The target is a bacterial protein containing a Nudix hydrolase domain. Its site combines an exposed strand, a patch of aromatic and proline side chains drawn largely from loops, and several charged residues.

Target sequence: MSKSRVSAGLLMYRIVGGVLQVLLVHPGGPFFRTKDEGAWSIPKGEVEPGEDPQAAAVREFAEEIGVEPTGPLLALTPVEQKGGKVVHAWAVEGDCDTGAISCNTFTIEWPPRSGRRAEFAEIDRAAFFGPEEAMRKINAGQAPLIDELEKIVEGLA

The starting binder is a nanobody of 121 residues: EVQLVESGGGTVQPGGSLRLSCEVSGTGFRIFLMGWDRQAPGKQRELVATIALGDLAFYADSVKGRFAISRDKDKNTVYLEMNNLKPEDTAVYYCDVQSLWSGGSESHHSWGQGTQVTVSS

A model of the two together, with the target as the first chain:
């Protein structure tokens, strides 16, 4: 059958008042507008054929968030989502203005078969969450990334 | 390139059932909607059913309650369960996918070659 689908992304984090916070994004478009818990994700995208997964993670982060990460990248253990998608991730310490995200858009016919074209942002929300809330917000298949990051940050302190 | 393979059409008596399937293959695109249109002789093509990301389903009034759309995300396959079929359901049924190429910003529709469904006594 076809190859496993592979995505790569960054888990950006910051320490504010001694508290770890992680950056998650919420998918744009009409499909998930009313869905919250379990719907968020690290900024990520599909790895192109021949592309280095770490490079893909950085590229996708810049495309979705609108800023380039500048700190060292720490590899995390890849996770598997429903449908067999493997997500490779790197942690990076950093910050960004979640109210000023600048990402690509896409246009679809919506409502279905209406003849109307509607434009949506790829990401409609971005926010930093503490670990407990992040675990509730994030796609369940990505939850181990939060746990692993916590351990890494604790080890560095 | 998106490729669509339809199956499940045939001839049945009124009140009968059929299950259509459409397997979508190819790489380099993202699928937003999968579904079915139909076209009877001398009539315009019409939406029958479609299922969007998040498993939100839409049905034409004429088939509501009799047809059920579903998908298998692992196989990129959409199904149409057609029950209590009537002569007016006779048509060519087309698999329809709305997708977007990687790196592109404009979605497009792709259709299969169609599969004939005939309901006759």
């Amino acid at each position: 059958m076809s190859k496993s689908r592979v995505s790569a992304g960054l888990l950006m984090y910051r320490i504010v008042g001694g508290v770890l916070q992680v950056l998650l994004v919420h998918p744009g478009g009409p499909f998930f507008r009313t869905k919250d818990e379990g719907a968020w994700s690290i900024p990520k995208g599909e790895v192109e054929p021949g592309e280095d997964p770490q490079a893909a993670a950085v590229r996708e982060f810049a495309e979705e968030i609108g800023v380039e990460p500048t700190g060292p990248l720490l590899a995390l253990t890849p996770v598997e989502q429903k449908g067999g998608k493997v997500v490779h991730a790197w942690a990076v310490e950093g910050d960004c203005d979640t109210g000023a995200i600048s990402c690509n858009t896409f246009t679809i016919e919506w409502p279905p078969r209406s003849g109307r074209r509607a434009e949506f942002a790829e990401i409609d929300r971005a926010a930093f969450f503490g670990p407990e809330e992040a675990m509730r917000k994030i796609n369940a298949g990505q939850a181990p990334l939060i746990d692993e990051l916590e351990k890494i940050v604790e080890g560095l302190a | 390139e998106v490729q669509l393979v339809e199956s499940g059409g045939g001839t049945v008596q009124p009140g009968g059932s059929l299950r259509l399937s459409c397997e979508v293959s190819g790489t380099g695109f993202r699928i937003f909607l999968m579904g079915w249109d139909r076209q009877a002789p001398g009539k315009q093509r019409e939406l029958v059913a479609t299922i969007a990301l998040g498993d939100l389903a839409f049905y034409a009034d004429s088939v509501k309650g009799r047809f059920a759309i579903s998908r298998d995300k692992d196989k990129n396959t959409v199904y149409l369960e057609m029950n209590n079929l009537k002569p007016e359901d006779t048509a060519v049924y087309y698999c329809d996918v709305q997708s977007l190429w990687s790196g592109g910003s404009e979605s497009h529709h792709s259709w299969g070659q169609g599969t004939q469904v005939t309901v006759s006594s």

Positions are numbered sequentially along each chain, without an antibody numbering scheme. Every structure and binding effect described here is computed, and none is measured.

In the starting model, the binder's CDR3 pairs its backbone with target T107, while CDR1 and CDR2 cover target F31, F32, F106, I108, W110 and P112. Binder D37 and D96 form salt bridges with target R113, and binder E106 forms one with target R117. Each candidate adds substitutions to the parent, meaning the best design so far, and is judged against it.

The first candidate carries F58L and H109K, and its predicted binding is far worse than the parent's. In the parent, binder F58 in CDR2 rests against target W110 and P112, and binder H109 in CDR3 hydrogen-bonds to target E109. Leucine lacks a flat aromatic face, and lysine differs from histidine in reach. Either could matter, but the candidate has no reliable bound structure to inspect.

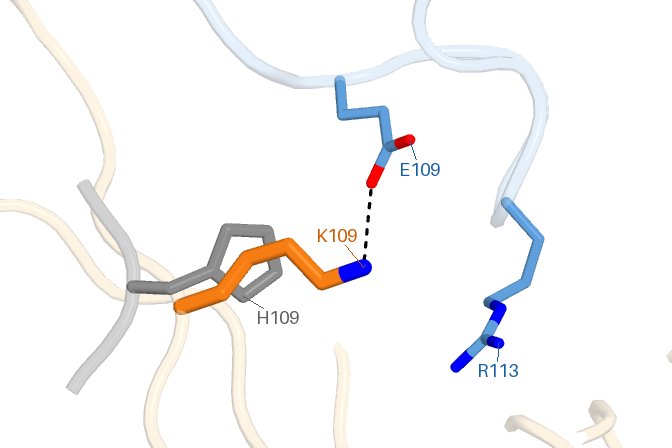
Binder H109K beside target E109 and R113, with the old side chain gray, the new one orange and target residues blue. Throughout, dashed lines are the polar contacts of just the one model drawn; the text counts only contacts that most of the models share.

With G54S, F58I and S105G, the binder is expected to bind less avidly than the parent, and its placement is uncertain. The parent's G54 and S105 use their backbones to hydrogen-bond to target K35 and T107, respectively. Exchanging glycine and serine alters backbone flexibility at both spots, while the ring at binder position 58 is again missing, so the cause remains open.

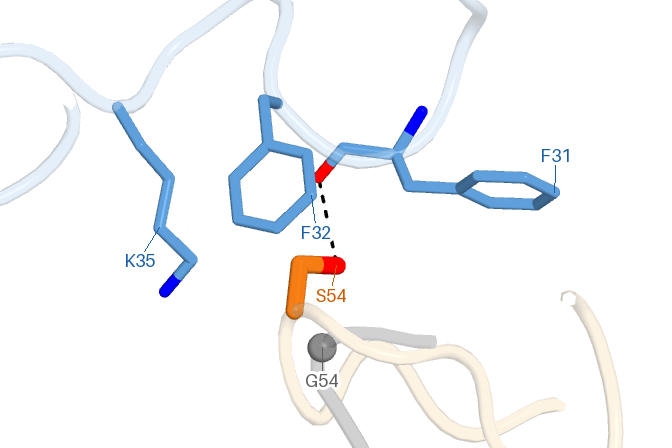
Binder G54S with target F31, F32 and K35.

Following D96S and S102R, both in CDR3, predicted affinity increases. Binder position 96 gives up its salt bridge and now only grazes target R113. Meanwhile, binder R102 forms a salt bridge with target E46, which the short serine scarcely reached. The new charge pair is a plausible source of the gain, though neither substitution is tested alone. This candidate becomes the parent.

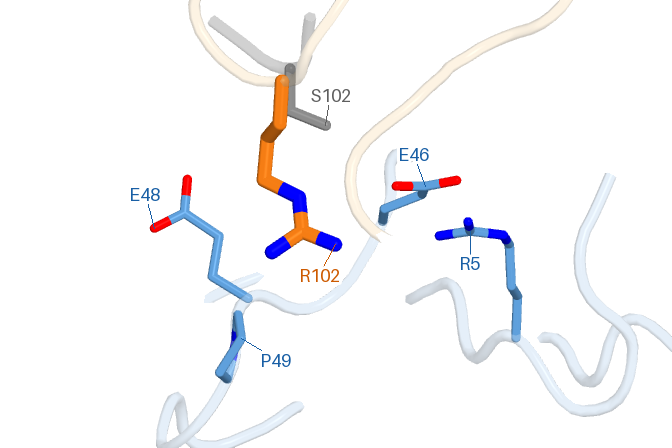
Binder S102R with target R5, E46, E48 and P49.

L53E and G54A, in CDR2, are predicted to leave the binder about as potent at binding as the parent. Glutamate keeps leucine's contact with target F31, and alanine fits against target F31, F32 and K35 more fully than glycine. However, binder R30 loses its salt bridge to target E122, and binder A52 and L56 leave target W110. Gains and losses may cancel, and the parent stays.

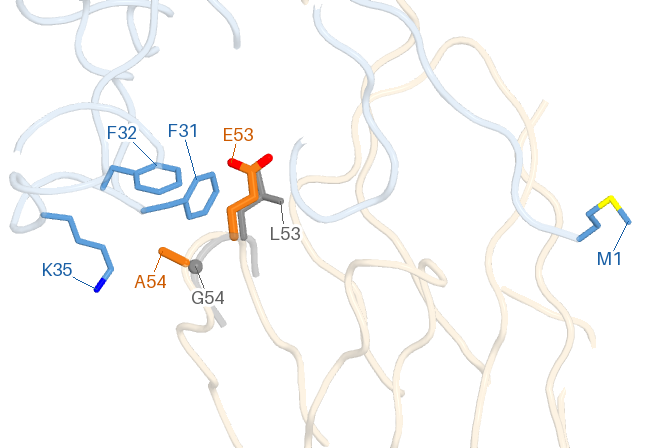
Binder L53E and G54A with target F31, F32 and K35.

For G28S, F58R and E106R, computed binding points sharply downward, and no dependable complex emerges. Binder G28 has no lasting target contact in the parent. The other substitutions would put a charge beside the nonpolar surface of target W110 and P112, and turn an attraction to target R117 into a likely repulsion.

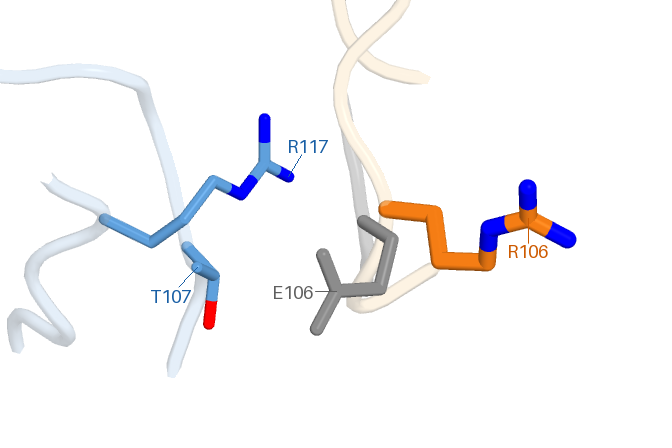
Binder E106R with target T107 and R117.

Modelled binding after L53E and S107A is on par with the parent's, so neither is adopted here. Binder E53 lies against target F31 and F32. Binder A107 loses hydrogen bonding to target R117 and the hydroxyl's bond to target T107, but retains backbone pairing with T107 and contact with target I108. The hydroxyl therefore looks dispensable, although contacts also shift elsewhere.

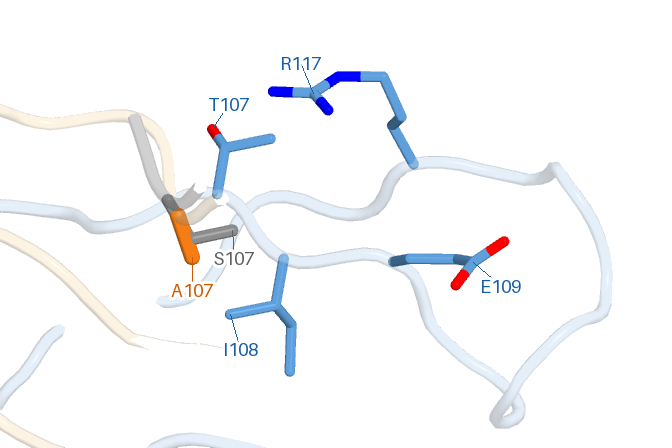
Binder S107A with target T107, I108, E109 and R117.

The binder with T50S and S96Q is expected to bind less avidly than the parent. Without threonine's methyl group, binder position 50 in CDR2 only brushes target P112. Glutamine at binder position 96, despite its length, loses serine's light contact with target R113. Both changes thin the coverage of the same target loop, which may explain the decline.

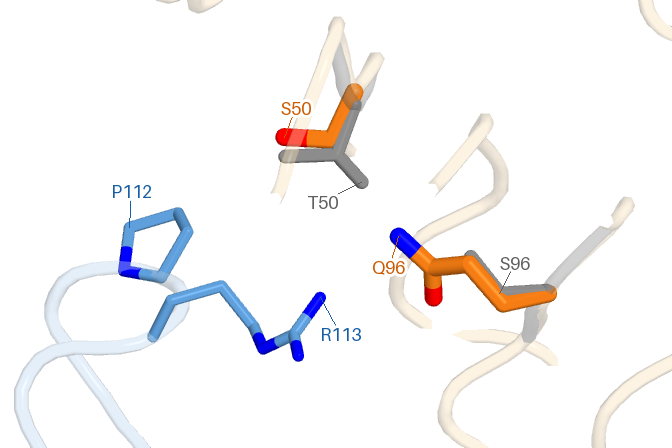
Binder T50S and S96Q with target P112 and R113.

Following F29W and F32P in CDR1, predicted affinity falls steeply, and the binder cannot be placed reliably. The parent's F29 makes no persistent target contact, but its F32 nestles among target F31, F106 and I108. Proline removes that aromatic ring and constrains the backbone, while the larger tryptophan could disturb the loop indirectly.

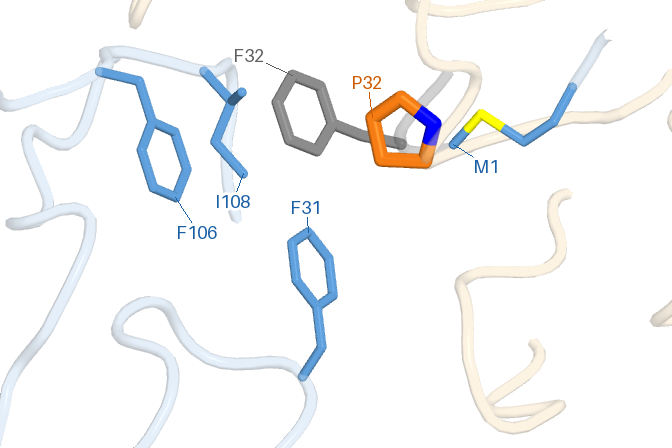
Binder F32P, laid onto the parent's pose, with target F31, F106 and I108.

T27Q and F32L are computed to render the binder about equally potent at binding, and the parent is kept. Binder position 27 stays out of steady contact. Leucine at binder position 32 only skims target F31 and I108, but binder L33 and L100 pick up contacts with target F31 and F106, respectively. Neighbors seem able to compensate for a smaller hydrophobic residue.

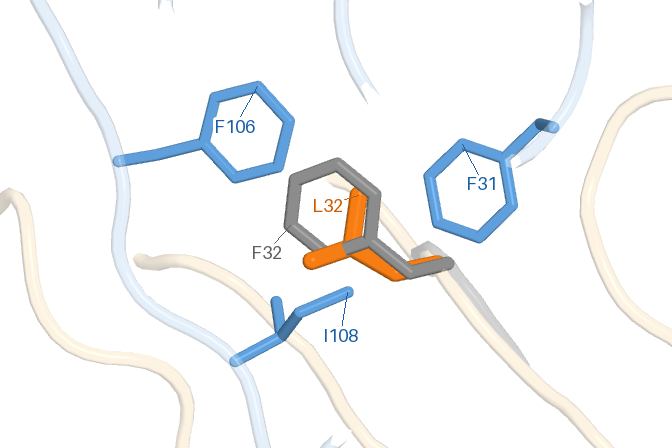
Binder F32L with target F31, F106 and I108.

With L53P and R102S, the predicted direction of binding is strongly downward. The parent's L53 leans on target F31, and proline may distort CDR2 there. Serine, in turn, cannot replace the binder arginine's salt bridge to target E46. Without a credible bound structure, these possibilities cannot be separated.

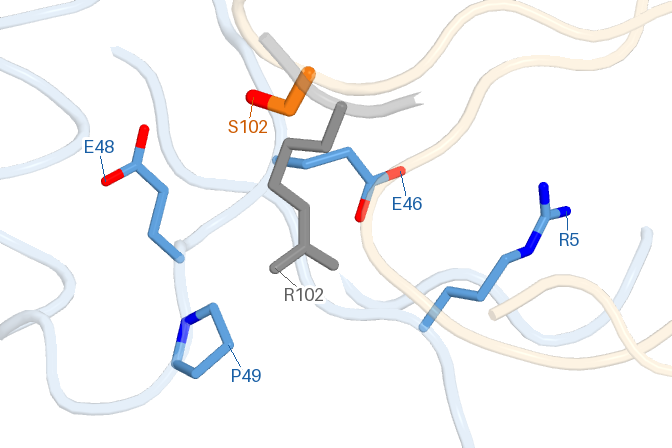
Binder R102S with target R5, E46, E48 and P49.

Computed binding after F58V and S105L is far worse than the parent's, with no clear binding orientation. Valine is probably too short to span target W110 and P112 as phenylalanine does. Leucine could in principle keep binder S105's backbone bond to target T107, but its bulk may interfere with that pairing.

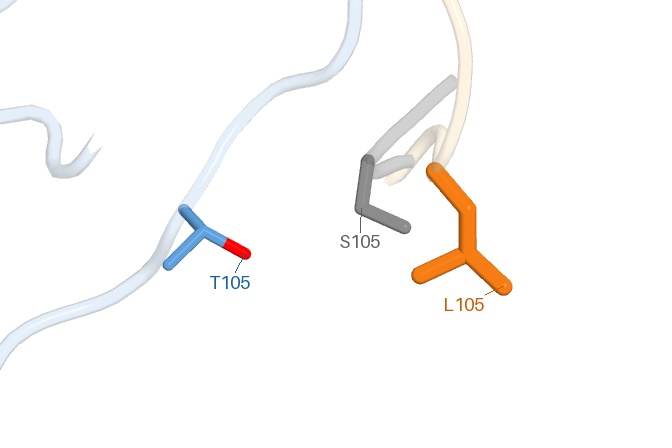
Binder S105L with target T105.

The candidate with L53E, G54A and E106G is predicted to bind much less avidly than the parent and has no trustworthy pose. The first two substitutions were neutral together on this same parent, which implicates E106G in this combination. Binder E106 lies against target T107 and pairs with target R117. Glycine removes both side-chain interactions and may also loosen CDR3.

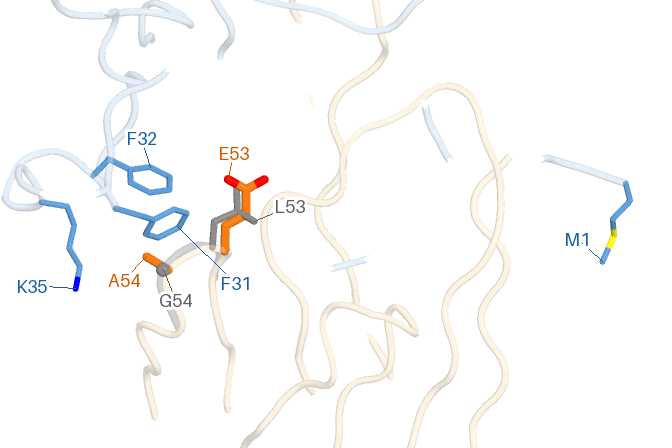
Binder L53E and G54A near target M1, F31, F32 and K35.

G28E and F32W, both in CDR1, are expected to make the binder far less potent at binding than the parent, and its position on the target is unresolved. Tryptophan may be too large for the space that binder F32 occupies among target F31, F106 and I108. Binder G28 makes no stable target contact, but replacing it with glutamate could reshape the loop.

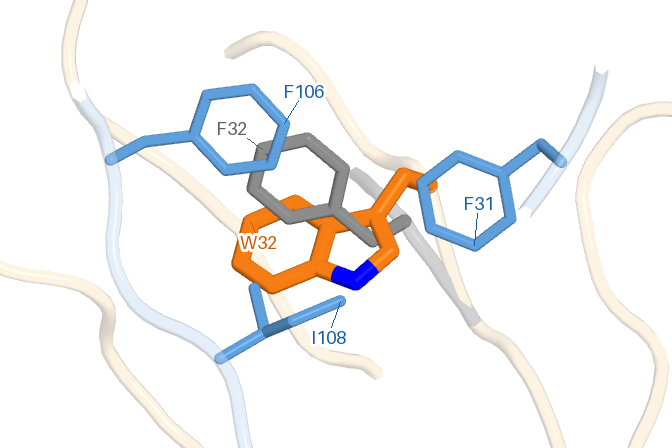
Binder F32W, laid onto the parent's pose, with target F31, F106 and I108.

Following A52G and L53E, modelled affinity increases. Binder G52 gives up alanine's contact with target W110 and most of that with target F31, while binder E53 meets target F31 and F32, presumably through its methylene groups. Binder L33 and L56 gain contact with target F31, and binder R102 fits closer to target E46, although binder R30 loses its bridge to target E122. Since L53E brought no gain with earlier partners, glycine may be letting CDR2 settle differently, but it is not tested alone. Both substitutions enter the new parent.

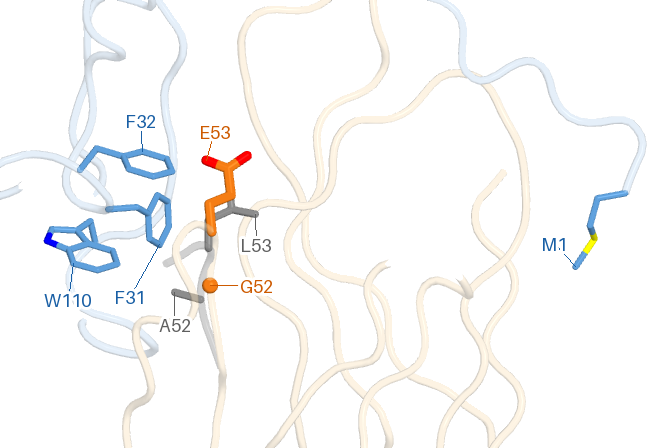
Binder A52G and L53E with target F31, F32 and W110.

For G54A, A57I and S107A, the predicted direction of binding is upward, and all three are carried forward. Binder position 54 trades a backbone hydrogen bond to target K35 for a snug fit against target F31, F32 and K35. Binder A107 loses the hydroxyl's bonds but keeps its backbone bonds to target T107 and R117 and its contact with target I108. Binder position 57 in CDR2 has no lasting target contact before or after, so contacts do not explain any part it plays. The fit at position 54 may help, though no substitution is isolated.

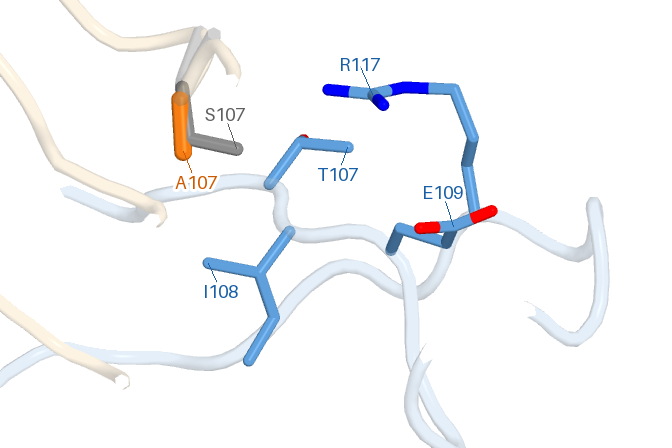
Binder S107A beside target T107, I108, E109 and R117.

Modelled binding after L33A, A54Y and L56Y is far worse than the parent's, and no convincing complex forms. The parent's L33 in CDR1 covers target F31, W110 and P112, more surface than alanine is likely to reach. Its A54 and L56 already sit against target F31 and neighboring residues, so two bulky tyrosines may crowd the patch.

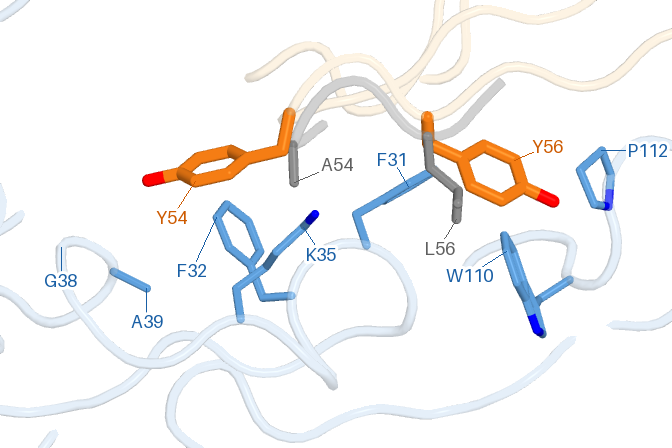
Binder A54Y and L56Y with target F31, F32, K35 and W110.

The best design overall carries A52G, L53E, G54A, A57I, D96S, S102R and S107A. It is predicted to bind far better than the starting nanobody, with moderate confidence in the modelled interface.

Final sequence: EVQLVESGGGTVQPGGSLRLSCEVSGTGFRIFLMGWDRQAPGKQRELVATIGEADLIFYADSVKGRFAISRDKDKNTVYLEMNNLKPEDTAVYYCSVQSLWRGGSEAHHSWGQGTQVTVSS

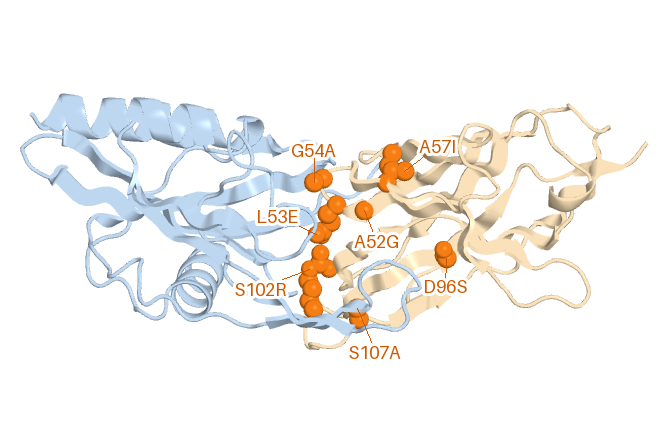
The final complex, with the target pale blue, the binder pale orange and the side chains that differ from the start as orange spheres.

Over the target's nonpolar patch, the predictions favor closely fitted hydrophobic side chains at binder F32, L33, L56 and F58, with binder T50 against target P112. Every candidate replacing binder F58 fares worse, though always alongside other substitutions. Binder position 32 appears to tolerate leucine, whereas candidates with proline or tryptophan there fall sharply. In CDR2, the favored combination places small residues at positions 52 and 54 around a glutamate at 53, and candidates that bring proline or tyrosines into this loop do poorly.

Along the target's strand, the predictions favor keeping the backbones of binder positions 105 and 107 paired with target T107, with serine at 105 and either serine or alanine at 107. Binder Q98 and H109 add hydrogen bonds to target E109. Complementary charges surround these contacts: binder R102 faces target E46, binder E106 faces target R117, and binder D37 faces target R113, with a small serine sufficing at binder position 96. The computed outcomes argue against removing or reversing the charges at binder positions 102 and 106, and against thinning the cover over target W110 and P112.